# Side-chain swaps in a minibinder against a Vps52 C-terminal domain-containing protein

Target, a Vps52 C-terminal domain-containing protein from Saprolegniaceae: MDDEASGATILNGLAALRDGLVLLLEKLSEVHKNSKDKCVFLINNYDLVTSVVTERKITSDETAKFDELLMGQRDKFVEEELVTWYGPLITFVQQTEARGVAPDGAKVDRITKDFNANWKSGIDKMNGNVMKFFSNFRNGMEILKQVLTQLLLYYTRFLELGKKAGRATTEIVTTQEILYEIKKYSRSF

Starting binder, 64 residues: MDEILKFLEKFSGFSKNPKDLEELLKQWEELIEKPADDDNPDYYDKPAKVAIKLYLDYVFDIKF

In silico complex, binder last:
């Protein structure tokens, strides 16, 4: 009984110390002026914790919390990075699907034209940012894979909406073309 | 800071050395209270790394 009470006290103390570090890191992150830079700060620091512990082959509830926080911030960064370079496409997909309305064919045409012109440049820009922001190579490559995968998924959803709007044109970038280009950045992974 | 101290007061029964915990909390408080440097957003990269080192050392006996 006393041993179990001591064990529960130690576990509560370890959880409280972990939560104190999380609070500290969140407060330090607020010096960054925008959401993306804040995400980058938090990702790098959560990744440092999990990477160091994983290298020592330690598994604990404490590191599981940092993994959860890391994944949450990665998800947020990925969305914000995609919106930076593909905002019109992403916003159109999200709003059209959420409202359940017939897709606006004129918007499909404009977004398709812009995407055809700029899709490779956007991928290059996102790769450059990920390489610049994330010092741990493994972490950076996982984030890049997540960004490019989500781009492909958003584009697939966009193509489906285009079909519903009667805009299946012959001058469209195919998902196969995007996959081929993505291999330039992720093949060596 | 007071929120962090209140949160960590639950460690009153914690078996680790209380003096080391007190020193950790003081160092973290100093990191939080430093004035922000608007011209250098990277200023807090080092304080964050120091806080993480102290945490990993105290909890897991990891030095890096």
């Amino acid at each position: 009984m006393d041993d179990e009470a001591s064990g529960a006290t130690i576990l509560n103390g370890l959880a409280a110390l972990r939560d104190g570090l999380v609070l500290l890191l969140e407060k330090l992150s607020e010096v960054h002026k925008n959401s993306k830079d804040k995400c980058v700060f938090l990702i790098n620091n959560y990744d440092l914790v999990t990477s160091v512990v994983t290298e020592r082959k330690i598994t604990s509830d404490e590191t599981a919390k940092f993994d959860e926080l890391l994944m949450g911030q990665r998800d947020k960064f990925v969305e914000e990075e995609l919106v930076t370079w593909y905002g019109p496409l992403i916003t159109f997909v999200q709003q059209t699907e959420a409202r359940g309305v017939a897709p606006d064919g004129a918007k499909v045409d404009r977004i398709t034209k812009d995407f055809n012109a700029n899709w490779k440049s956007g991928i290059d820009k996102m790769n450059g940012n990920v390489m610049k922001f994330f010092s741990n190579f493994r972490n950076g490559m996982e984030i890049l894979k997540q960004v490019l995968t989500q781009l492909l998924l958003y584009y697939t959803r966009f193509l489906e909406l285009g079909k519903k709007a009667g805009r299946a044109t012959t001058e469209i970038v195919t998902t196969q073309e995007i996959l081929y280009e993505i291999k330039k950045y992720s093949r060596s992974f | 800071m007071d929120e962090i101290l209140k949160f960590l007061e639950k460690f009153s029964g914690f078996s680790k050395n209380p003096k080391d915990l007190e020193e950790l909390l003081k160092q973290w408080e100093e990191l939080i209270e430093k004035p922000a440097d608007d011209d250098n957003p990277d200023y807090y990269d080092k304080p964050a790394k120091v806080a993480i080192k102290l945490y990993l050392d105290y909890v897991f006996d990891i030095k890096f």

The site was a largely helical, hydrophobic surface that included the target's Leu17, Leu21, Leu24, Phe41, Leu48, Val49 and Val52, along with charged residues such as Arg56 and Glu62. The starting binder met it mainly through its second and third helices and its C-terminal tail.

All structures and outcomes described here were computed, and none was measured. Each candidate carried one or more swaps in the binder and was compared with the parent sequence, the best design up to that point.

## 1. P18L

Swapping in P18L was predicted to leave binding about as strong as before. Neither proline nor leucine at this position in the binder's second helix kept a steady contact with the target, so the larger side chain appeared to have nothing to engage. The starting design remained the parent sequence.

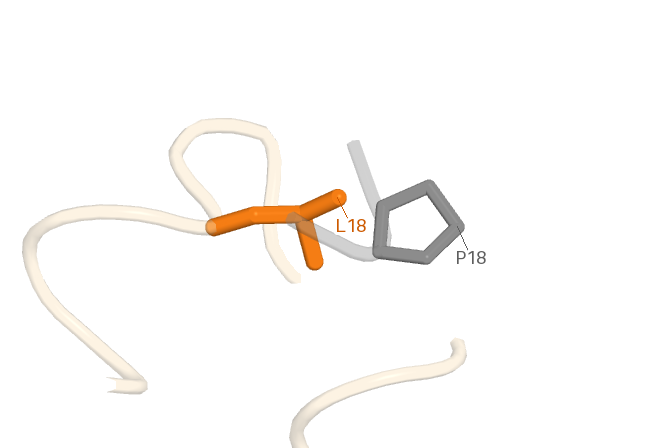
P18L, with the old binder laid onto the new pose and no target residue near enough to draw; close-ups show the old side chain in gray, the new one in orange and target residues in blue. Only one of the repeated predictions is pictured each time, with dashes for its possible hydrogen bonds; a bond that most other predictions lack is treated as absent in the text.

## 2. E3S, A48R and F64Y

Our model estimated that E3S, A48R and F64Y together diminished binding. The binder's Glu3 had made no lasting contact, whereas its Ala48 had rested on target Phe41 and its Phe64 on target Leu48 and Val52. The candidate could not be placed reliably and was dropped. A long, charged arginine may have suited the hydrophobic spot poorly, but the swaps were not tested separately.

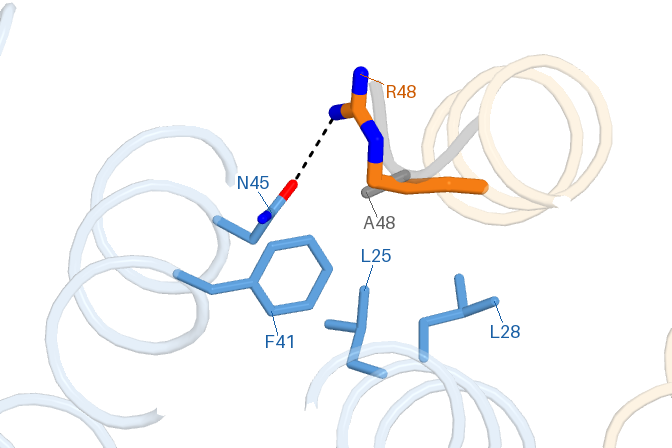
A48R beside target Leu25, Leu28, Phe41 and Asn45.

## 3. Y44F

When Y44F was assessed, the modelled binder performed like the parent sequence. Tyr44, in the binder's third helix, had lain against target Val31; phenylalanine kept that contact and also reached target Leu28. The hydroxyl therefore seemed dispensable, but removing it brought no clear gain, and tyrosine stayed.

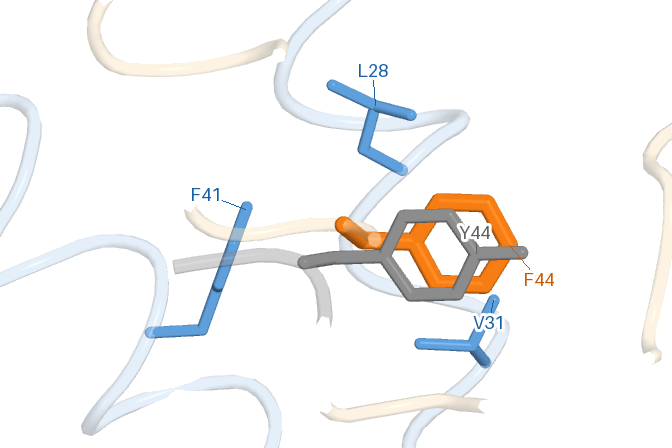
Y44F with target Leu28, Val31 and Phe41.

## 4. F11Y, L31F and I52M

The mutant combining F11Y, L31F and I52M was expected to bind far less avidly than the parent sequence. The binder's Phe11 had contacted target Gly13, and its Leu31 had only grazed target Leu28. Its Ile52 had nestled among target Leu21, Asn45, Leu48 and Val49. No dependable pose emerged, and the set was discarded. Replacing that well-enclosed, branched side chain with flexible methionine was a plausible cause, though not an isolated one.

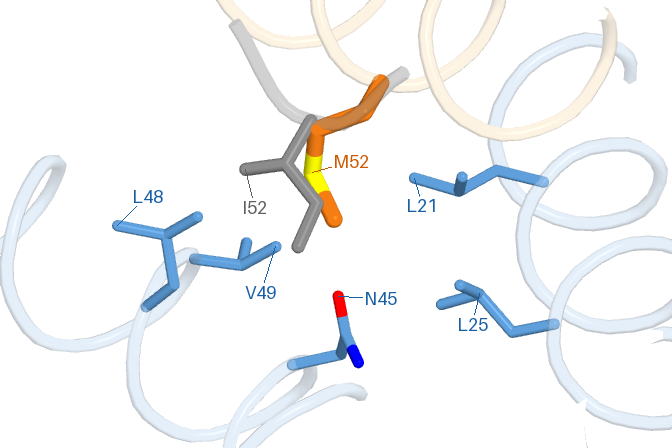
I52M among target Leu21, Leu25, Asn45, Leu48 and Val49.

## 5. P47V

The P47V variant showed greatly improved binding in the prediction. Pro47, in the binder's third helix, had scarcely reached target Leu28, whereas valine packed against it. Elsewhere, the binder's Pro18 and Leu21 gained contact with target Ile10, and its Leu21 also met target Leu14, while its Ile62 left target Val53.

Valine probably helped by covering a hydrophobic side chain and by restoring the backbone NH that proline lacks, which may have steadied the helix. This candidate became the parent sequence.

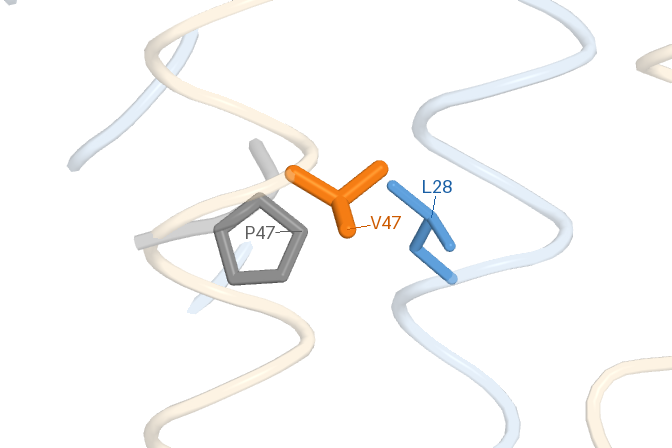
P47V beside target Leu28.

## 6. F60I

Predicted affinity after F60I stood below that of the parent sequence. The binder's Phe60, at the end of the third helix, had spanned target Ile58, Glu62 and Thr63. Isoleucine met target Arg56 instead, and the binder's Pro18 and Leu21 lost their hold on target Ile10. The smaller, branched side chain probably could not cover the same surface as the ring, and phenylalanine was kept.

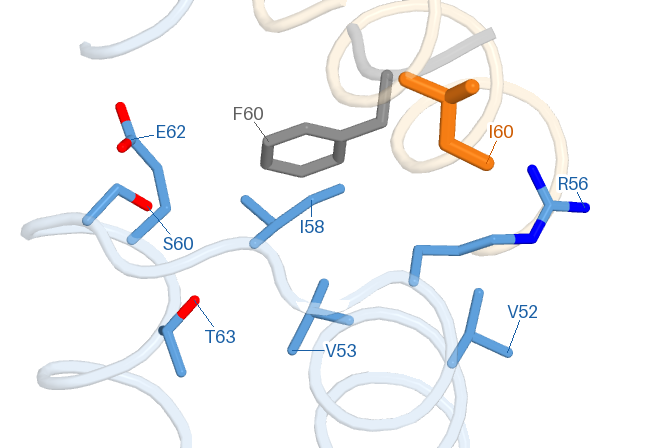
F60I with nearby target residues, including Arg56, Ile58, Glu62 and Thr63.

## 7. D38N

Swapping in D38N left predicted binding essentially unchanged. Asp38, in a binder loop, had only brushed target Val31, and asparagine made no persistent contact. The negative charge seemed to matter little in this pose, and the swap was not carried forward.

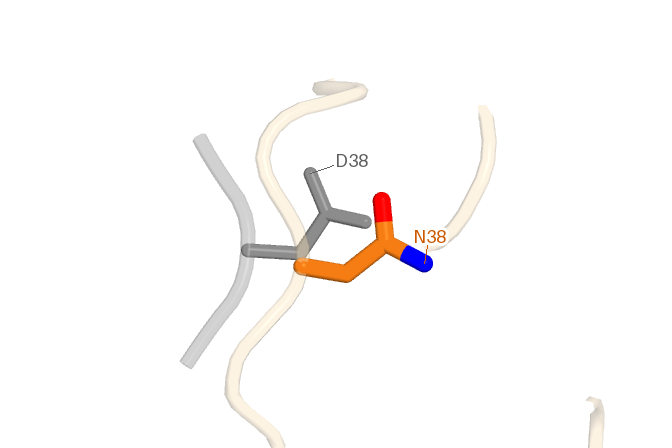
D38N, with no target residue close enough to be drawn.

## 8. F64G

By our model's estimate, F64G weakened binding. The binder's terminal Phe64 had covered target Leu48 and Val52, and glycine, having no side chain, kept neither contact. The likely costs were exposed hydrophobic surface and a looser tail. Phenylalanine was retained.

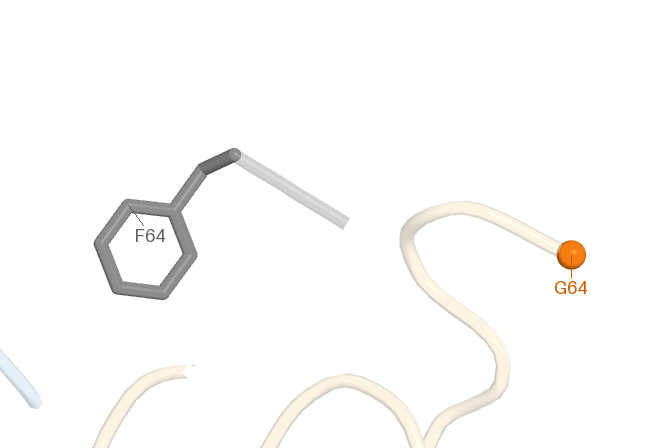
F64G, with the old binder laid onto the new pose and no target residue within drawing range.

## 9. E29Y

With E29Y, the binder was predicted to outperform the parent sequence. Glu29, in the binder's second helix, had formed no stable contact. Tyrosine lay against target Gly20 and hydrogen-bonded to the backbone of target Ala16 and Gly20. Glycine leaves the surface of a helix open, which probably let the ring approach closely and brought its hydroxyl within reach of the backbone. The new parent sequence carried P47V and E29Y.

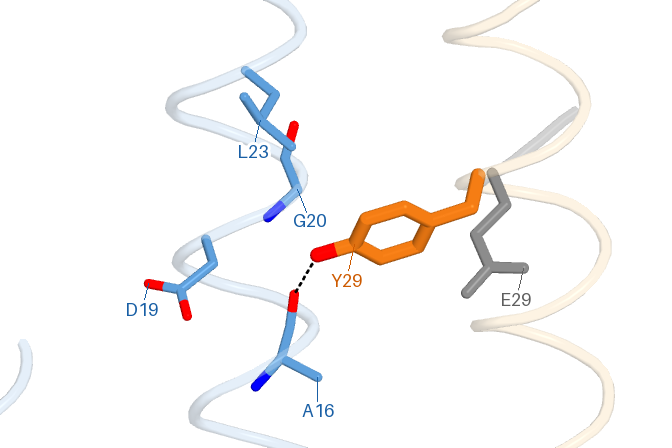
E29Y beside target Ala16, Asp19, Gly20 and Leu23.

## 10. E22I

The E22I mutant was expected to bind less avidly than the parent sequence. Neither side chain at this position in the binder's second helix engaged the target steadily, so the contacts did not explain the loss. Isoleucine may have been less suited than glutamate to an exposed helical position. The swap was dropped.

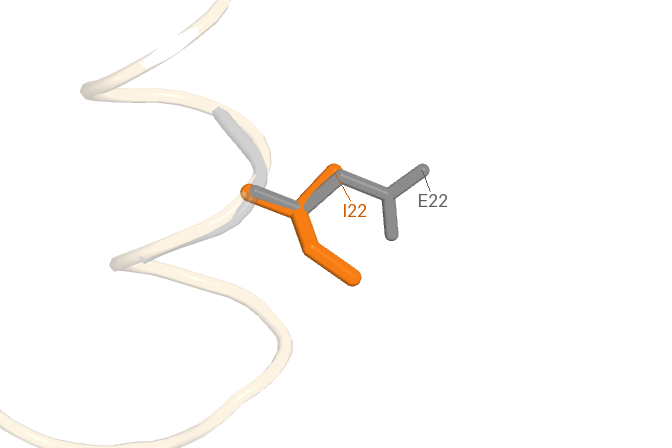
E22I, with no target residue near enough to appear.

## 11. P41F

The P41F variant showed reduced binding in the model. Pro41, early in the binder's third helix, had sat against target Val31, and phenylalanine touched both Val31 and His32 of the target. The added contact did not account for the decline. Proline often suits the start of a helix and may have helped shape this one; it was kept.

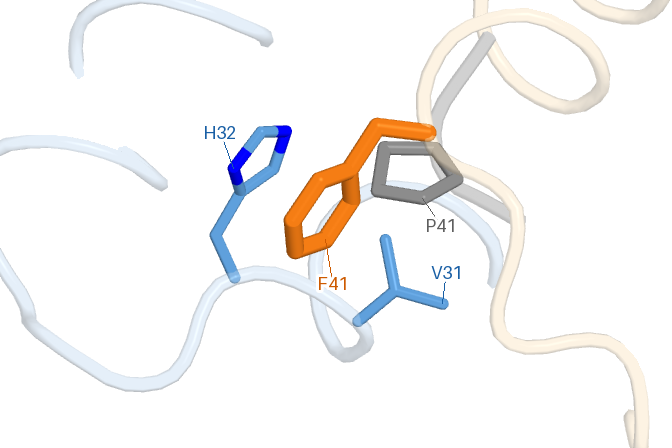
P41F next to target Val31 and His32.

## 12. P18L

Computed affinity after P18L, now made in the sequence carrying P47V and E29Y, fell below that of the parent sequence. The binder's Pro18 by then rested on target Ser6 and Ile10, and leucine held neither contact. The binder's Tyr29 also lost its hydrogen bond to target Ala16, although its Tyr55 gained one to target Glu62.

The same swap had been neutral in candidate 1, when proline had no partner. Its cost here probably reflected the contacts that proline had since acquired, and Pro18 stayed.

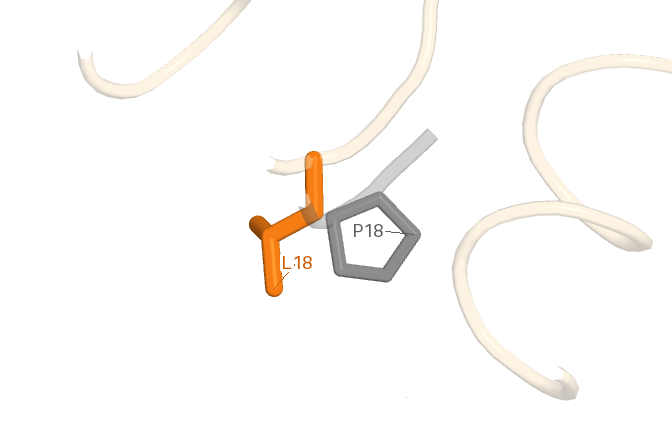
P18L, with the old binder laid onto the new pose and no target residue close enough to show.

## 13. A36I

Swapping in A36I gave a binder predicted to be about as strong as the parent sequence. Ala36, in a binder loop, had made only glancing contact with target Lys27. Isoleucine packed against target Lys27 and Leu28, and the binder's Trp28 gained a hydrogen bond to the backbone of target Leu17. These additions brought no clear benefit, and the parent sequence was unchanged.

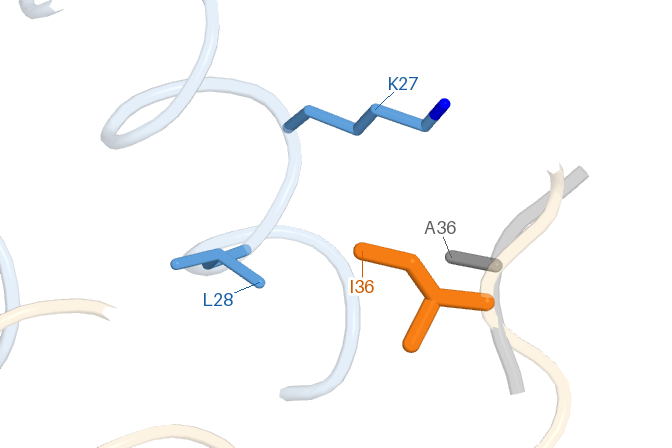
A36I beside target Lys27 and Leu28.

## 14. Y44I, Y55F and I62Q

Our model estimated that Y44I, Y55F and I62Q together sharply diminished binding. Ile44 of the binder kept target Leu28 and Val31 and added Phe41. Its Phe55 kept target Leu17, Arg18, Leu21 and Phe66 and added Leu14 and Thr63. Its Gln62, however, gave up the target's Val52, Arg56 and Ile58, which isoleucine had covered, and met target Ile10 instead.

A polar side chain dislodging the tail from its mostly hydrophobic patch was a plausible explanation, though the loss of either tyrosine may have contributed. None of the swaps was kept.

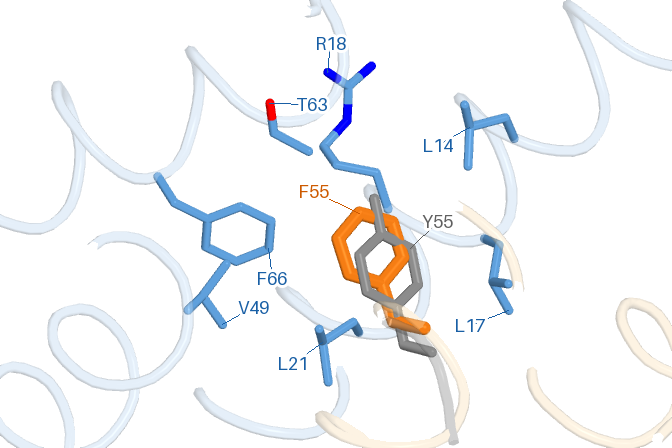
Y55F among target residues including Leu14, Leu17, Arg18, Leu21, Thr63 and Phe66.

## 15. N17D

On assessment of N17D, the modelled binder performed much like the parent sequence. Asn17, in the loop before the binder's second helix, had just skimmed target Ile10, and aspartate made no regular contact. This peripheral position appeared to tolerate a charge without benefiting from it, and asparagine remained.

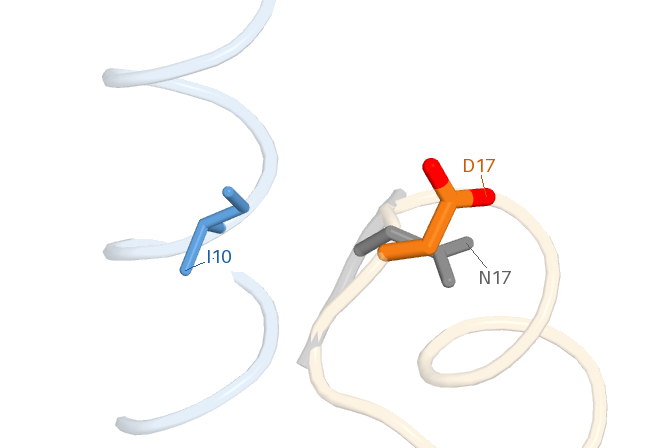
N17D near target Ile10.

## 16. I32A, P41F and A51S

The mutant carrying I32A, P41F and A51S was expected to bind about as avidly as the parent sequence. The binder's Ile32 had packed against target Gly20, Leu23 and Leu24 and formed a backbone hydrogen bond to target Lys27; alanine merely rested on that lysine. The binder's Phe41 again reached target Val31 and His32, while its Ser51, like alanine, stayed at the fringe of target Leu21 and Leu24.

Because P41F alone had been unfavorable, the other swaps may have offset it, but the contacts did not show how. The set was not adopted.

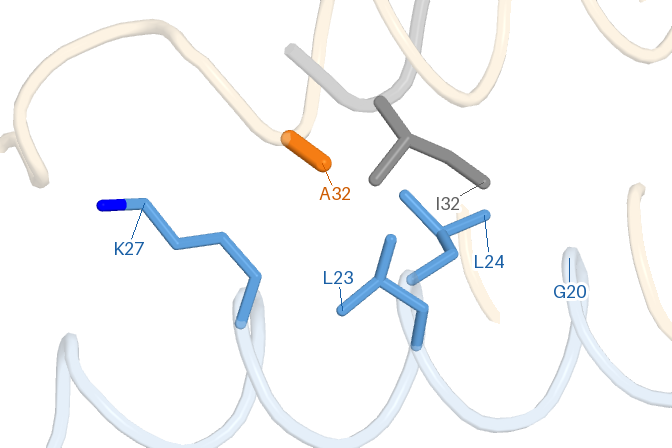
I32A with target Gly20, Leu23, Leu24 and Lys27.

## 17. L56V

The L56V variant showed greatly reduced binding in the prediction. Leu56, in the binder's third helix, had bridged target Val49 and Val52, whereas valine reached only Val52. The binder's Ile62 also slipped from target Val52 and Arg56 and met target Leu14. Although still hydrophobic, valine was probably too short to fill this space and support the tail's position. Leucine was retained.

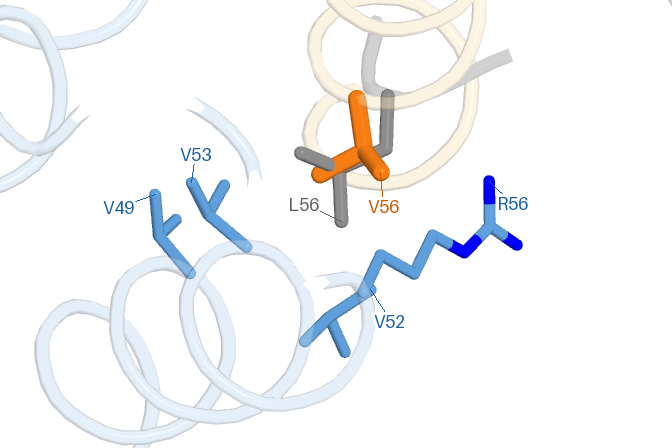
L56V facing target Val49, Val52, Val53 and Arg56.

## 18. L21S, E30K and A36I

Predicted affinity after L21S, E30K and A36I stood above that of the parent sequence. The binder's Leu21 had contacted target Ile10 and Gly13, whereas serine only grazed target Leu17. Binder position 30 made no steady contact as glutamate or lysine. Ile36 of the binder lay against target Lys27, Glu30 and Val31. Elsewhere, the binder's Leu31 gained target Leu24 and its Ile62 gained target Val53, while its Tyr29 lost its hydrogen bonds to the target backbone.

A36I alone had been neutral, so the gain presumably involved one or both of the other swaps, perhaps through a shift in how the second helix sat. All three were carried forward.

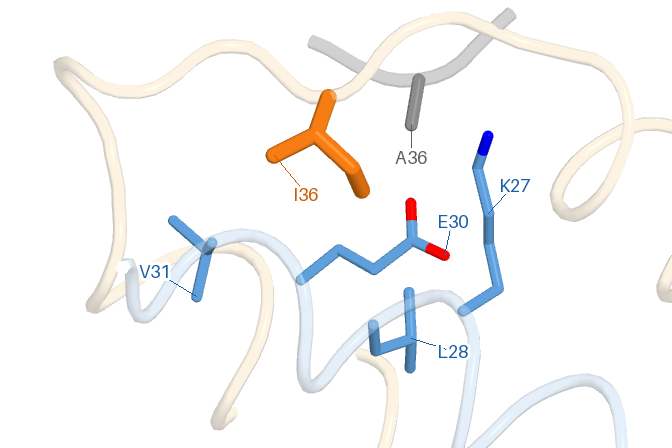
A36I with target Lys27, Leu28, Glu30 and Val31.

## The resulting design

Candidate 18, carrying L21S, E29Y, E30K, A36I and P47V, was the best overall. It was predicted to bind far better than the starting design, with a confidently modelled interface.

Final sequence: MDEILKFLEKFSGFSKNPKDSEELLKQWYKLIEKPIDDDNPDYYDKVAKVAIKLYLDYVFDIKF

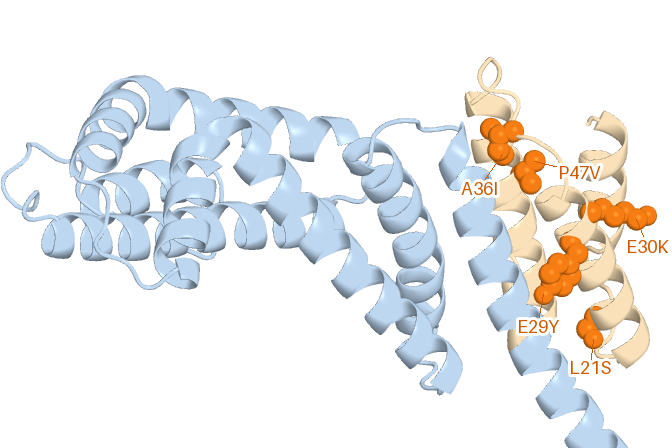
The whole final complex, with the target in pale blue, the binder in pale orange and side chains that differ from the start as orange spheres.

## What the predictions favored

The predictions favored close hydrophobic coverage of the target's helices. On the binder's third helix, this meant valine at 47 against target Leu28, leucine at 56 across target Val49 and Val52, and an aromatic ring at 60 near target Ile58 and Glu62. The tail was best with a large hydrophobic side chain at 64, over target Leu48. Binder Ile52, Tyr55 and Ile62 were also closely packed against the target, although they were changed only in groups, and binder Trp28 covered target Leu17 to Leu24 without ever being varied.

Toward the edges, tyrosine was preferred to glutamate at binder position 29, where it finally rested on target Leu23; its earlier hydrogen bonds did not appear essential. Proline was favored at 18 once it reached target Ile10, and at 41 when that position was changed alone. Position 44 accepted tyrosine or phenylalanine, and loop positions 17 and 38 accepted asparagine or aspartate.

The predictions argued against shrinking the side chains at binder positions 56, 60 and 64, and against isoleucine at 22, away from the target. With less certainty, they disfavored charged or polar residues at the hydrophobic contacts made by positions 48 and 62. Extra contacts alone did not ensure stronger predicted binding.